# Binding along the edge of a sheet

A phenylalanine sits on an exposed β-strand of our target, where a binder can both pair with its backbone and pack against its ring. The target is a polymerase nucleotidyl transferase domain-containing protein from Actinoplanes, and its partner is a 63-residue minibinder.

Target sequence: MGRPEELQAEARSVLALLEPLGPLTPTGSYVSGLMVWRDLDVTLFGGPDFTPADVLTLLGRAVAIPGVTGFDYRDERDAKPADQRYQVTITLGEWRVDLSIWLHDGHPSTADWHRDLATRLTDEERQAILAIKQLWHQRPEYPAEVNGFDITTAVVDHGVRTAVEFGVWLRETHGGR

Starting binder: MKEGDKVIVRFTPVELIFSYKSANGRKPTKEDWDEALELLEEASKKNPKLRKEFKEWKKKYLN

Here is the predicted structure of the unmutated complex.
């Protein structure tokens, strides 16, 4: 597990290796500077004419990239409207690259939200989020049931500063334990 | 080929899942990729929409 700035540097190198896949836009903790593990979120605007055939072509390029050992492709065009996309996860060395290929524009840019967050966080809030994420990303309920947004909300909006406080906050928010 | 080995192709009523994982972290070979595509083609026969899209891709890939 690396320090945020070390993870940022590695992620930039990973992004460079992914260039054959198209114009990828990083988002998530890479943009906010809140990385605690080797998990890189990227998006590609495929457009309304992007097909499963185009995804297969992209996957063929991906498996040729040095260090790629696998992928997981899900066709989620029949999902809920906010989730309709092609979802690709690529294993590159120790990195998990999560690629969302969007078919339509007009989706809210999560990169802008994460960039704005980065400018608003105090040093104290940043350190609290990182410390809590460092512990919670290792738990089985992360990120499906408890995620970085929950942690950010607790710290920024509710004054949480420690993992113990976060656990208390989470129990009070989700009906106690 | 089985789940969690080299190639996983799963088709459910609501989604297609196509996964590839090389054994012991080795880089996939062309033979591995070709085998994965054969398994995906076989799985696609049970979904008329995917069958058409895969046939169009296959024509482009072979030419």

All structures and outcomes here are computed rather than measured, so real binding may differ.

At the start, the binder's second strand runs alongside the target's, with binder L16, F18, Y20 and S22 making backbone hydrogen bonds to target D75, Y73, F71 (our phenylalanine) and T69. The binder's helix covers target L56, L59 and V63 nearby. Each variant is built on, and compared with, the best design so far, called the working design.

## The paired strand and the loop beyond it

The first variant combines I17Y, Y20F and K21Q on the binder's strand. I17 rests against target R74, Y20 pairs with and packs against target F71, and K21 grazes target T69 and G70. The predicted verdict is an impaired binder. No reliable bound arrangement emerges, so contacts cannot explain the loss, and the starting design stays.

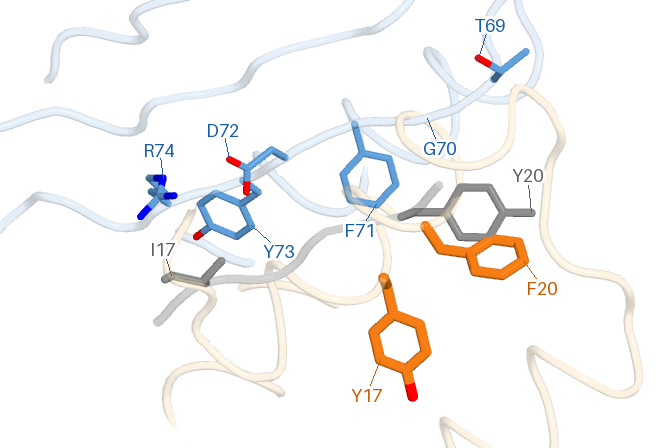
Y20F and I17Y laid onto the earlier pose beside target T69 through R74, with old side chains gray, new ones orange and target residues blue. These views use one predicted model apiece and draw its polar contacts as dashes; the discussion ignores those that don't recur across predictions.

Next come P28L and K60H. The loop proline touches target V63 and T69, while helix residue K60 only brushes target D54. The change is predicted to help binding greatly, and both replacements enter the working design. L28 keeps the proline's contacts, adds target G70 and F71, and forms a backbone hydrogen bond with target V68. Unlike proline, leucine has a backbone NH to donate. Since H60 makes no lasting contact, L28 is the likelier cause, though it is not tested alone.

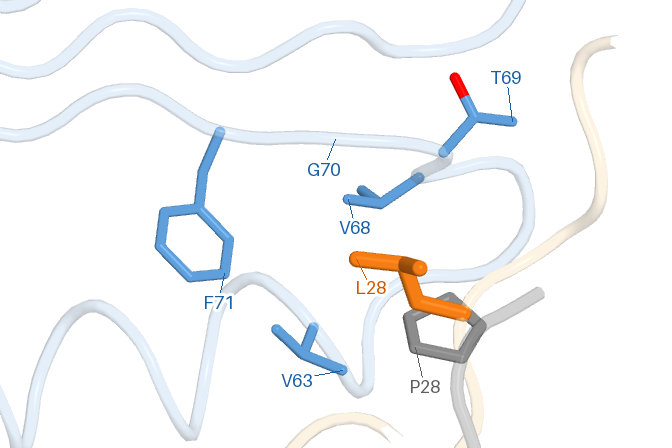
P28L with target V63, V68, T69, G70 and F71.

L16N and S22Y alter both ends of the paired segment. L16 touches target Y73 and pairs with target D75, while S22 hydrogen-bonds to the backbone of target T69. Computed binding is much weaker, with no dependable pose, and the pair is dropped. Asparagine may be a poor strand former here, or tyrosine too bulky for the loop.

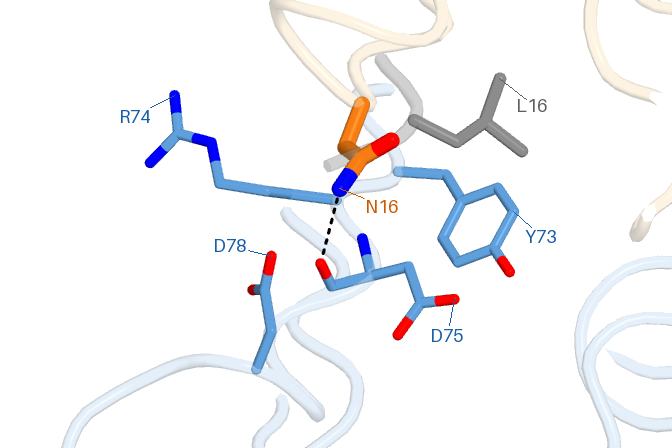
L16N with target Y73, R74, D75 and D78.

K21R replaces a strand lysine that scarcely reaches target T69. The predicted strength of binding persists, and the working design keeps lysine. Arginine does form a salt bridge with target D72, but an exposed charge pair may only just repay the cost of displacing water.

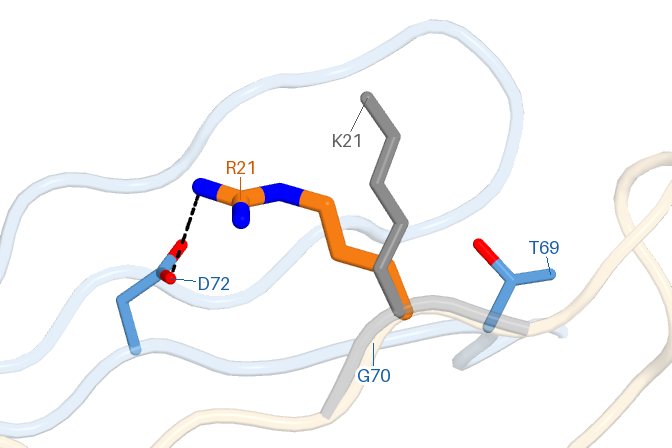
K21R with target T69, G70 and D72.

F18Y, Y20W and F54Y exchange three aromatic rings. F18 lies among target L56, L59, F71 and Y73, Y20 against target F71, and helix residue F54 against target L56. Relative to the working design, the computed outcome is strongly negative for binding. The variant cannot be placed reliably and is discarded. New hydroxyls may suit this greasy patch poorly, or tryptophan may not fit.

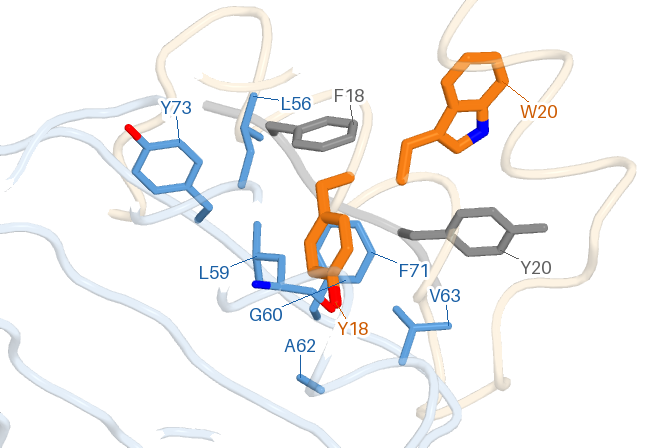
Y20W and F18Y laid onto the earlier pose, near target L56, L59, V63, F71 and Y73.

S19Y enlarges a strand residue touching target D72, while Y61S shrinks a helix residue that skims target T57. The expected effect is very unfavorable for binding, and neither is kept. Without a trustworthy pose, crowding at the strand and lost helix packing are both only guesses.

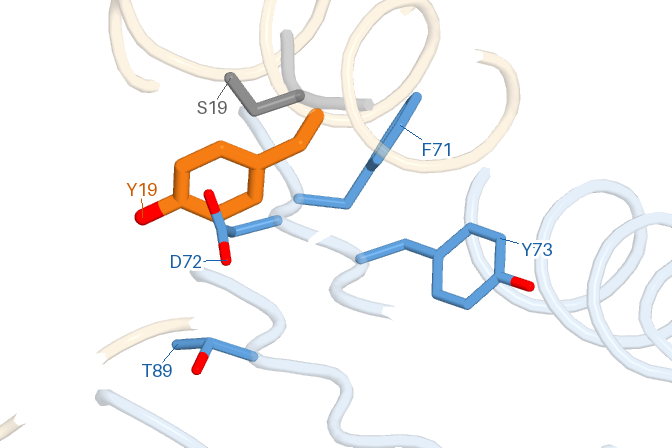
S19Y laid onto the earlier pose, near target F71, D72, Y73 and T89.

R26Y changes a loop residue with only glancing contact to target V68 and T69. The prediction is a severely impaired binder with no convincing pose, so R26 stays. Those slight contacts do not explain the loss. Perhaps arginine supports the shape of the binder's own loop.

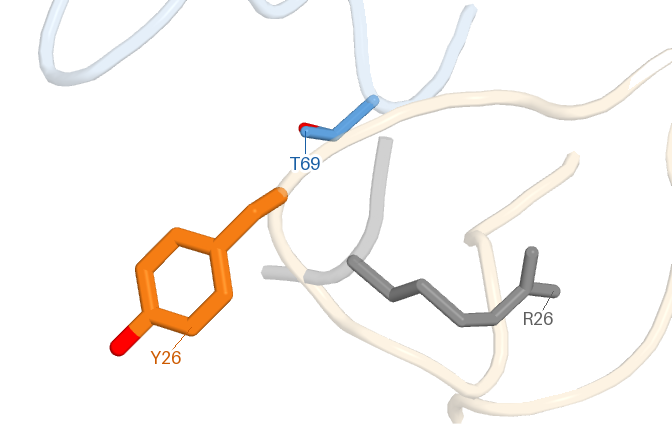
R26Y beside target T69.

## The charged residues along the target's strand

P48E replaces a proline in the binder's helix that has no regular contact with the target. The change helps predicted binding and is carried forward. E48 forms a salt bridge with target R77, despite lying near the like charge of target D75. Elsewhere, binder S19 hydrogen-bonds to target D72, binder A36 meets target F71, and binder F18 leaves target L56. The gain could reflect the charge pair, the removal of proline from a helix, or both.

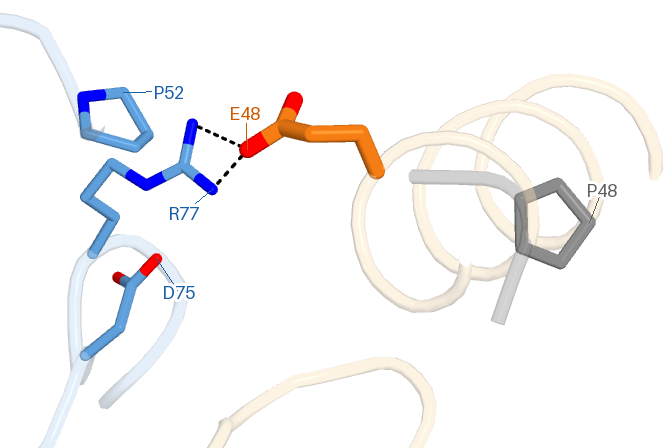
P48E with target P52, D75 and R77, the old binder laid onto the new pose.

I17F, K21R and N47F arrive together. I17 lies against target R74, K21 grazes target T69 and G70, and helix residue N47 just reaches target D75. Computed binding is tighter, and all three join the working design. F17 spans target D72 and R74, R21 packs against target G70 and F71 while bridging to D72, and F47 rests on target D75. Because K21R alone was neutral earlier, the broader cover from the two rings may matter more, but neither is isolated.

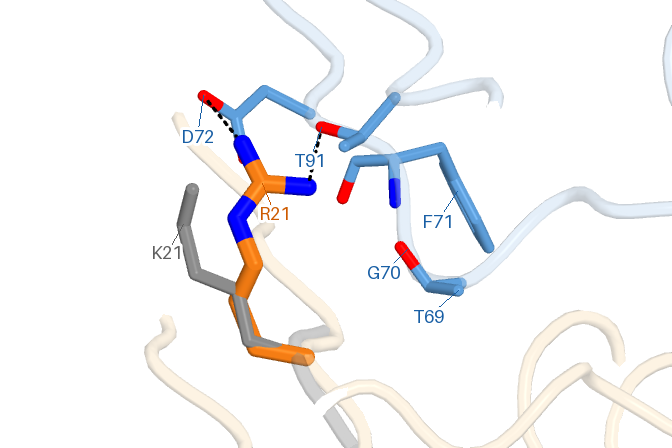
K21R with target T69, G70, F71, D72 and T91.

The next variant carries V14A, F18P and R21D. Loop residue V14 touches target D78, F18 pairs with target Y73 and contacts F71, and R21 bridges to target D72. Predicted binding strength shrinks sharply, no clear pose remains, and the variant is set aside. Proline lacks the NH used in strand pairing, and aspartate would face another acid in target D72. Either could be responsible.

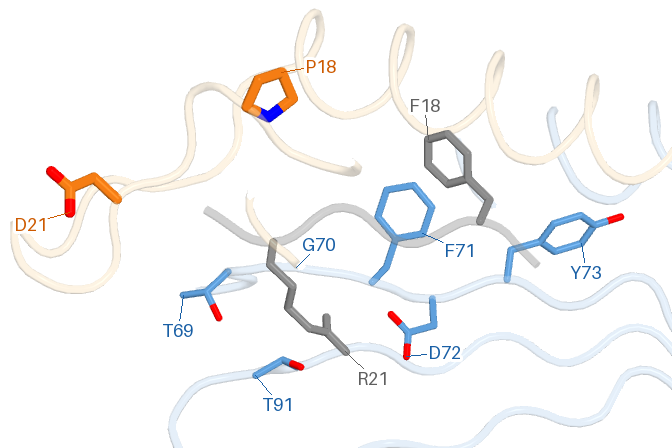
R21D and F18P laid onto the earlier pose, near target T69 through Y73 and T91.

## The helix contact and the middle of the strand

E41M replaces a helix glutamate that leans on target L56. Against the working design, the computed outcome is flat for binding, so E41 remains. Methionine touches the same leucine, suggesting that glutamate's carbon stem already supplies the useful packing.

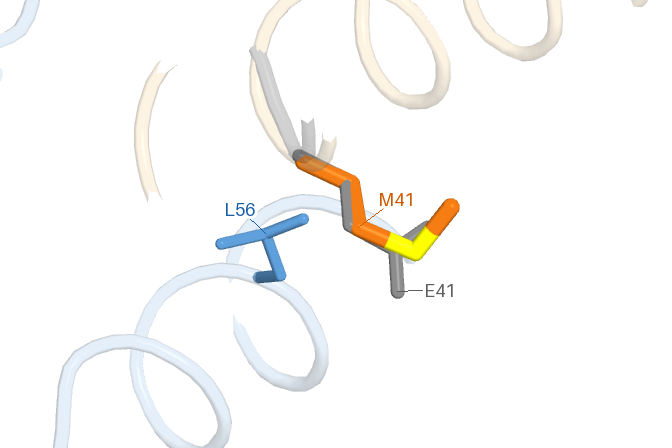
E41M beside target L56.

F17I and Y20E remove two rings from the strand, one covering target D72 and R74, the other against target F71. The modelled effect is highly unfavorable for binding, with no reliable pose, and both rings stay. Isoleucine served at position 17 in earlier working designs, so suspicion falls on Y20E, which would put a charge beside target F71.

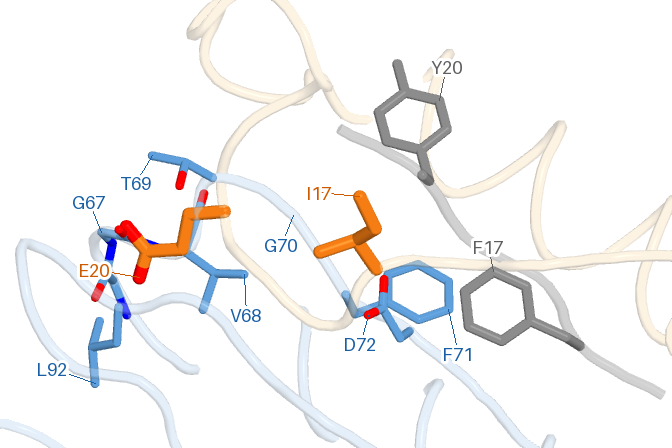
F17I and Y20E laid onto the earlier pose, near target P66 through D72 and L92.

E15Q, F17Y and K27E follow. E15 bridges to target R74 but sits near the acidic target E76, F17 covers target D72 and R74, and loop residue K27 touches target G67. The predicted verdict is an equivalent binder, and nothing is carried forward. Q15, Y17 and E27 hydrogen-bond to target E76, D72 and the G67 backbone, respectively. These bonds may do little more than replace bonds to water.

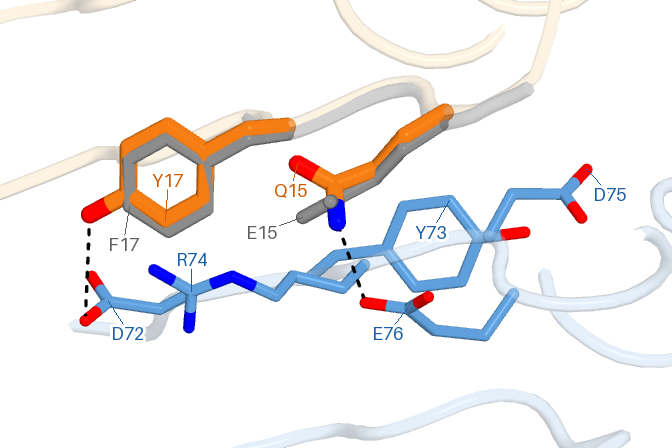
E15Q and F17Y with target D72 through E76.

F17Y now comes with R21K. Both old residues contact target D72, with F17 also against target R74 and R21 against target G70 and F71. The change is predicted to be neutral for binding and is not adopted. Y17 adds a hydrogen bond to target D72, while K21 keeps the salt bridge but loses the packing. Either positive side chain seems adequate in this setting.

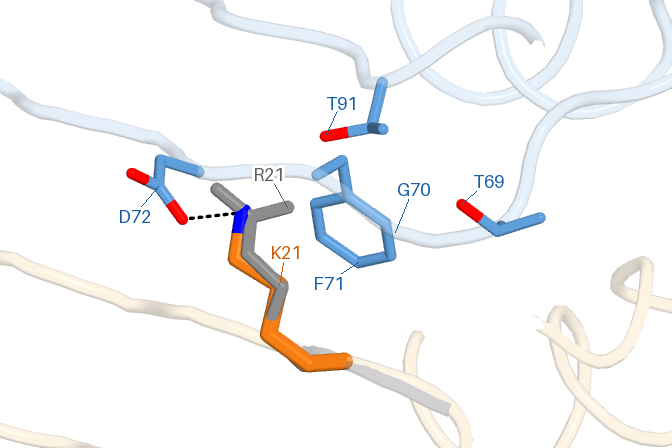
R21K with target T69, G70, F71, D72 and T91.

## The turn before the strand and its neighbors

V14T and E15H change residues that touch target D78 and bridge to target R74, respectively. Computed binding is essentially unaltered, and the working design stands. T14 still meets target D78, while H15 packs against target R74 and E76 and hydrogen-bonds to the latter. The salt bridge at position 15 appears replaceable.

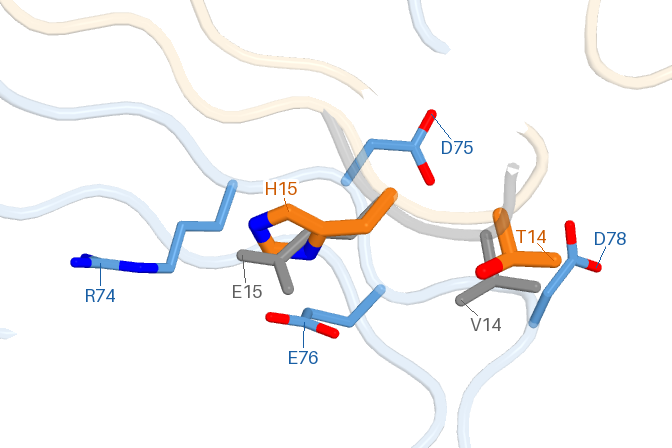
E15H and V14T with target R74, D75, E76 and D78.

L16R, R21V and L37E redistribute charge. L16 lies against target Y73, R21 bridges to target D72, and helix residue L37 touches target L59. Expected binding strength falls steeply, leaving no credible pose, and the variant is dropped. Two hydrophobic contact residues become charged and a salt bridge partner disappears, any of which might contribute.

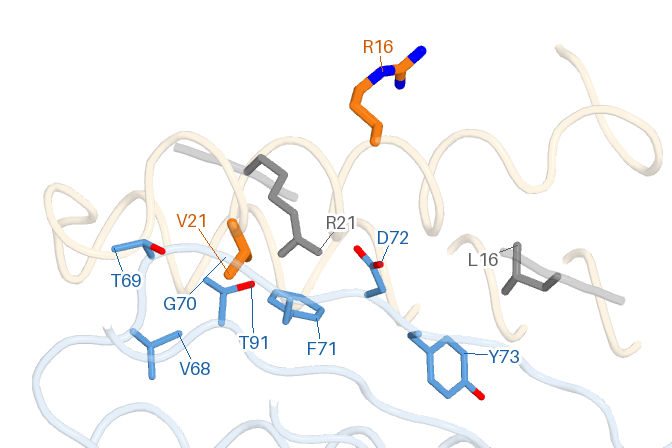
R21V and L16R laid onto the earlier pose, near target V68 through Y73 and T91.

R10K, V14D and F47Y span the first strand, turn and helix. R10 has no consistent target contact, V14 touches target D78, and F47 rests on target D75. The computed outcome is level with the working design, which is retained. K10 stays out of contact, Y47 preserves the packing, and D14 only brushes target D75, E76, D78 and A79. Tolerating an acid among so many others suggests that position 14 contributes little.

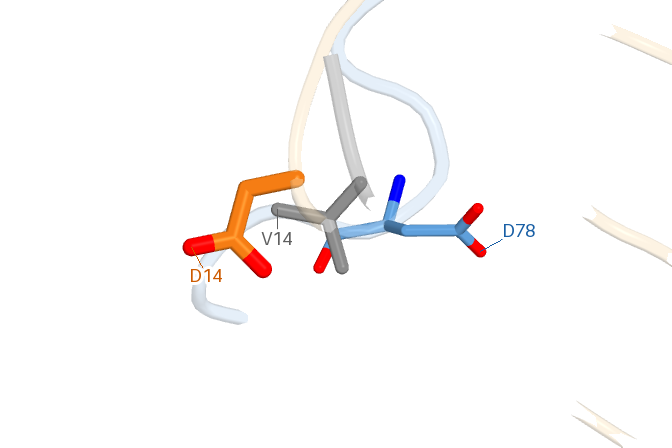
V14D beside target D78.

## The interface as a whole

The best design carries I17F, K21R, P28L, N47F, P48E and K60H. Its interface is confidently modelled, and it is predicted to bind far better than the start.

Final binder: MKEGDKVIVRFTPVELFFSYRSANGRKLTKEDWDEALELLEEASKKFEKLRKEFKEWKKHYLN

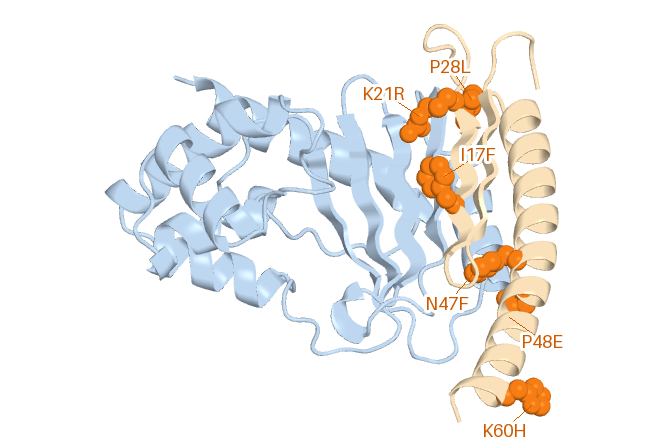
The final complex, with the target pale blue, the binder pale orange and side chains that differ from the start as orange spheres.

The predictions favor a binder that extends the target's sheet through backbone bonds at positions 16, 18, 20 and 22, with leucine at 28 adding another to target V68. Binder L16, F18 and Y20 supply hydrophobic and aromatic cover for target F71 and Y73, while binder W33, L37 and L40 cover the target's helix.

Around this core, the favored design has rings at 17 and 47, a positive side chain at 21 facing target D72, and glutamate at 48 facing target R77. Binder positions 14, 15 and 41 tolerate some variety, and extra polar contacts do not automatically improve predicted binding. The predictions argue against tyrosine in place of binder R26. Less directly, since these replacements came in groups, they also discourage proline in the paired strand, bulky rings at 19 or 22, replacing Y20, and polar or charged side chains in the hydrophobic core.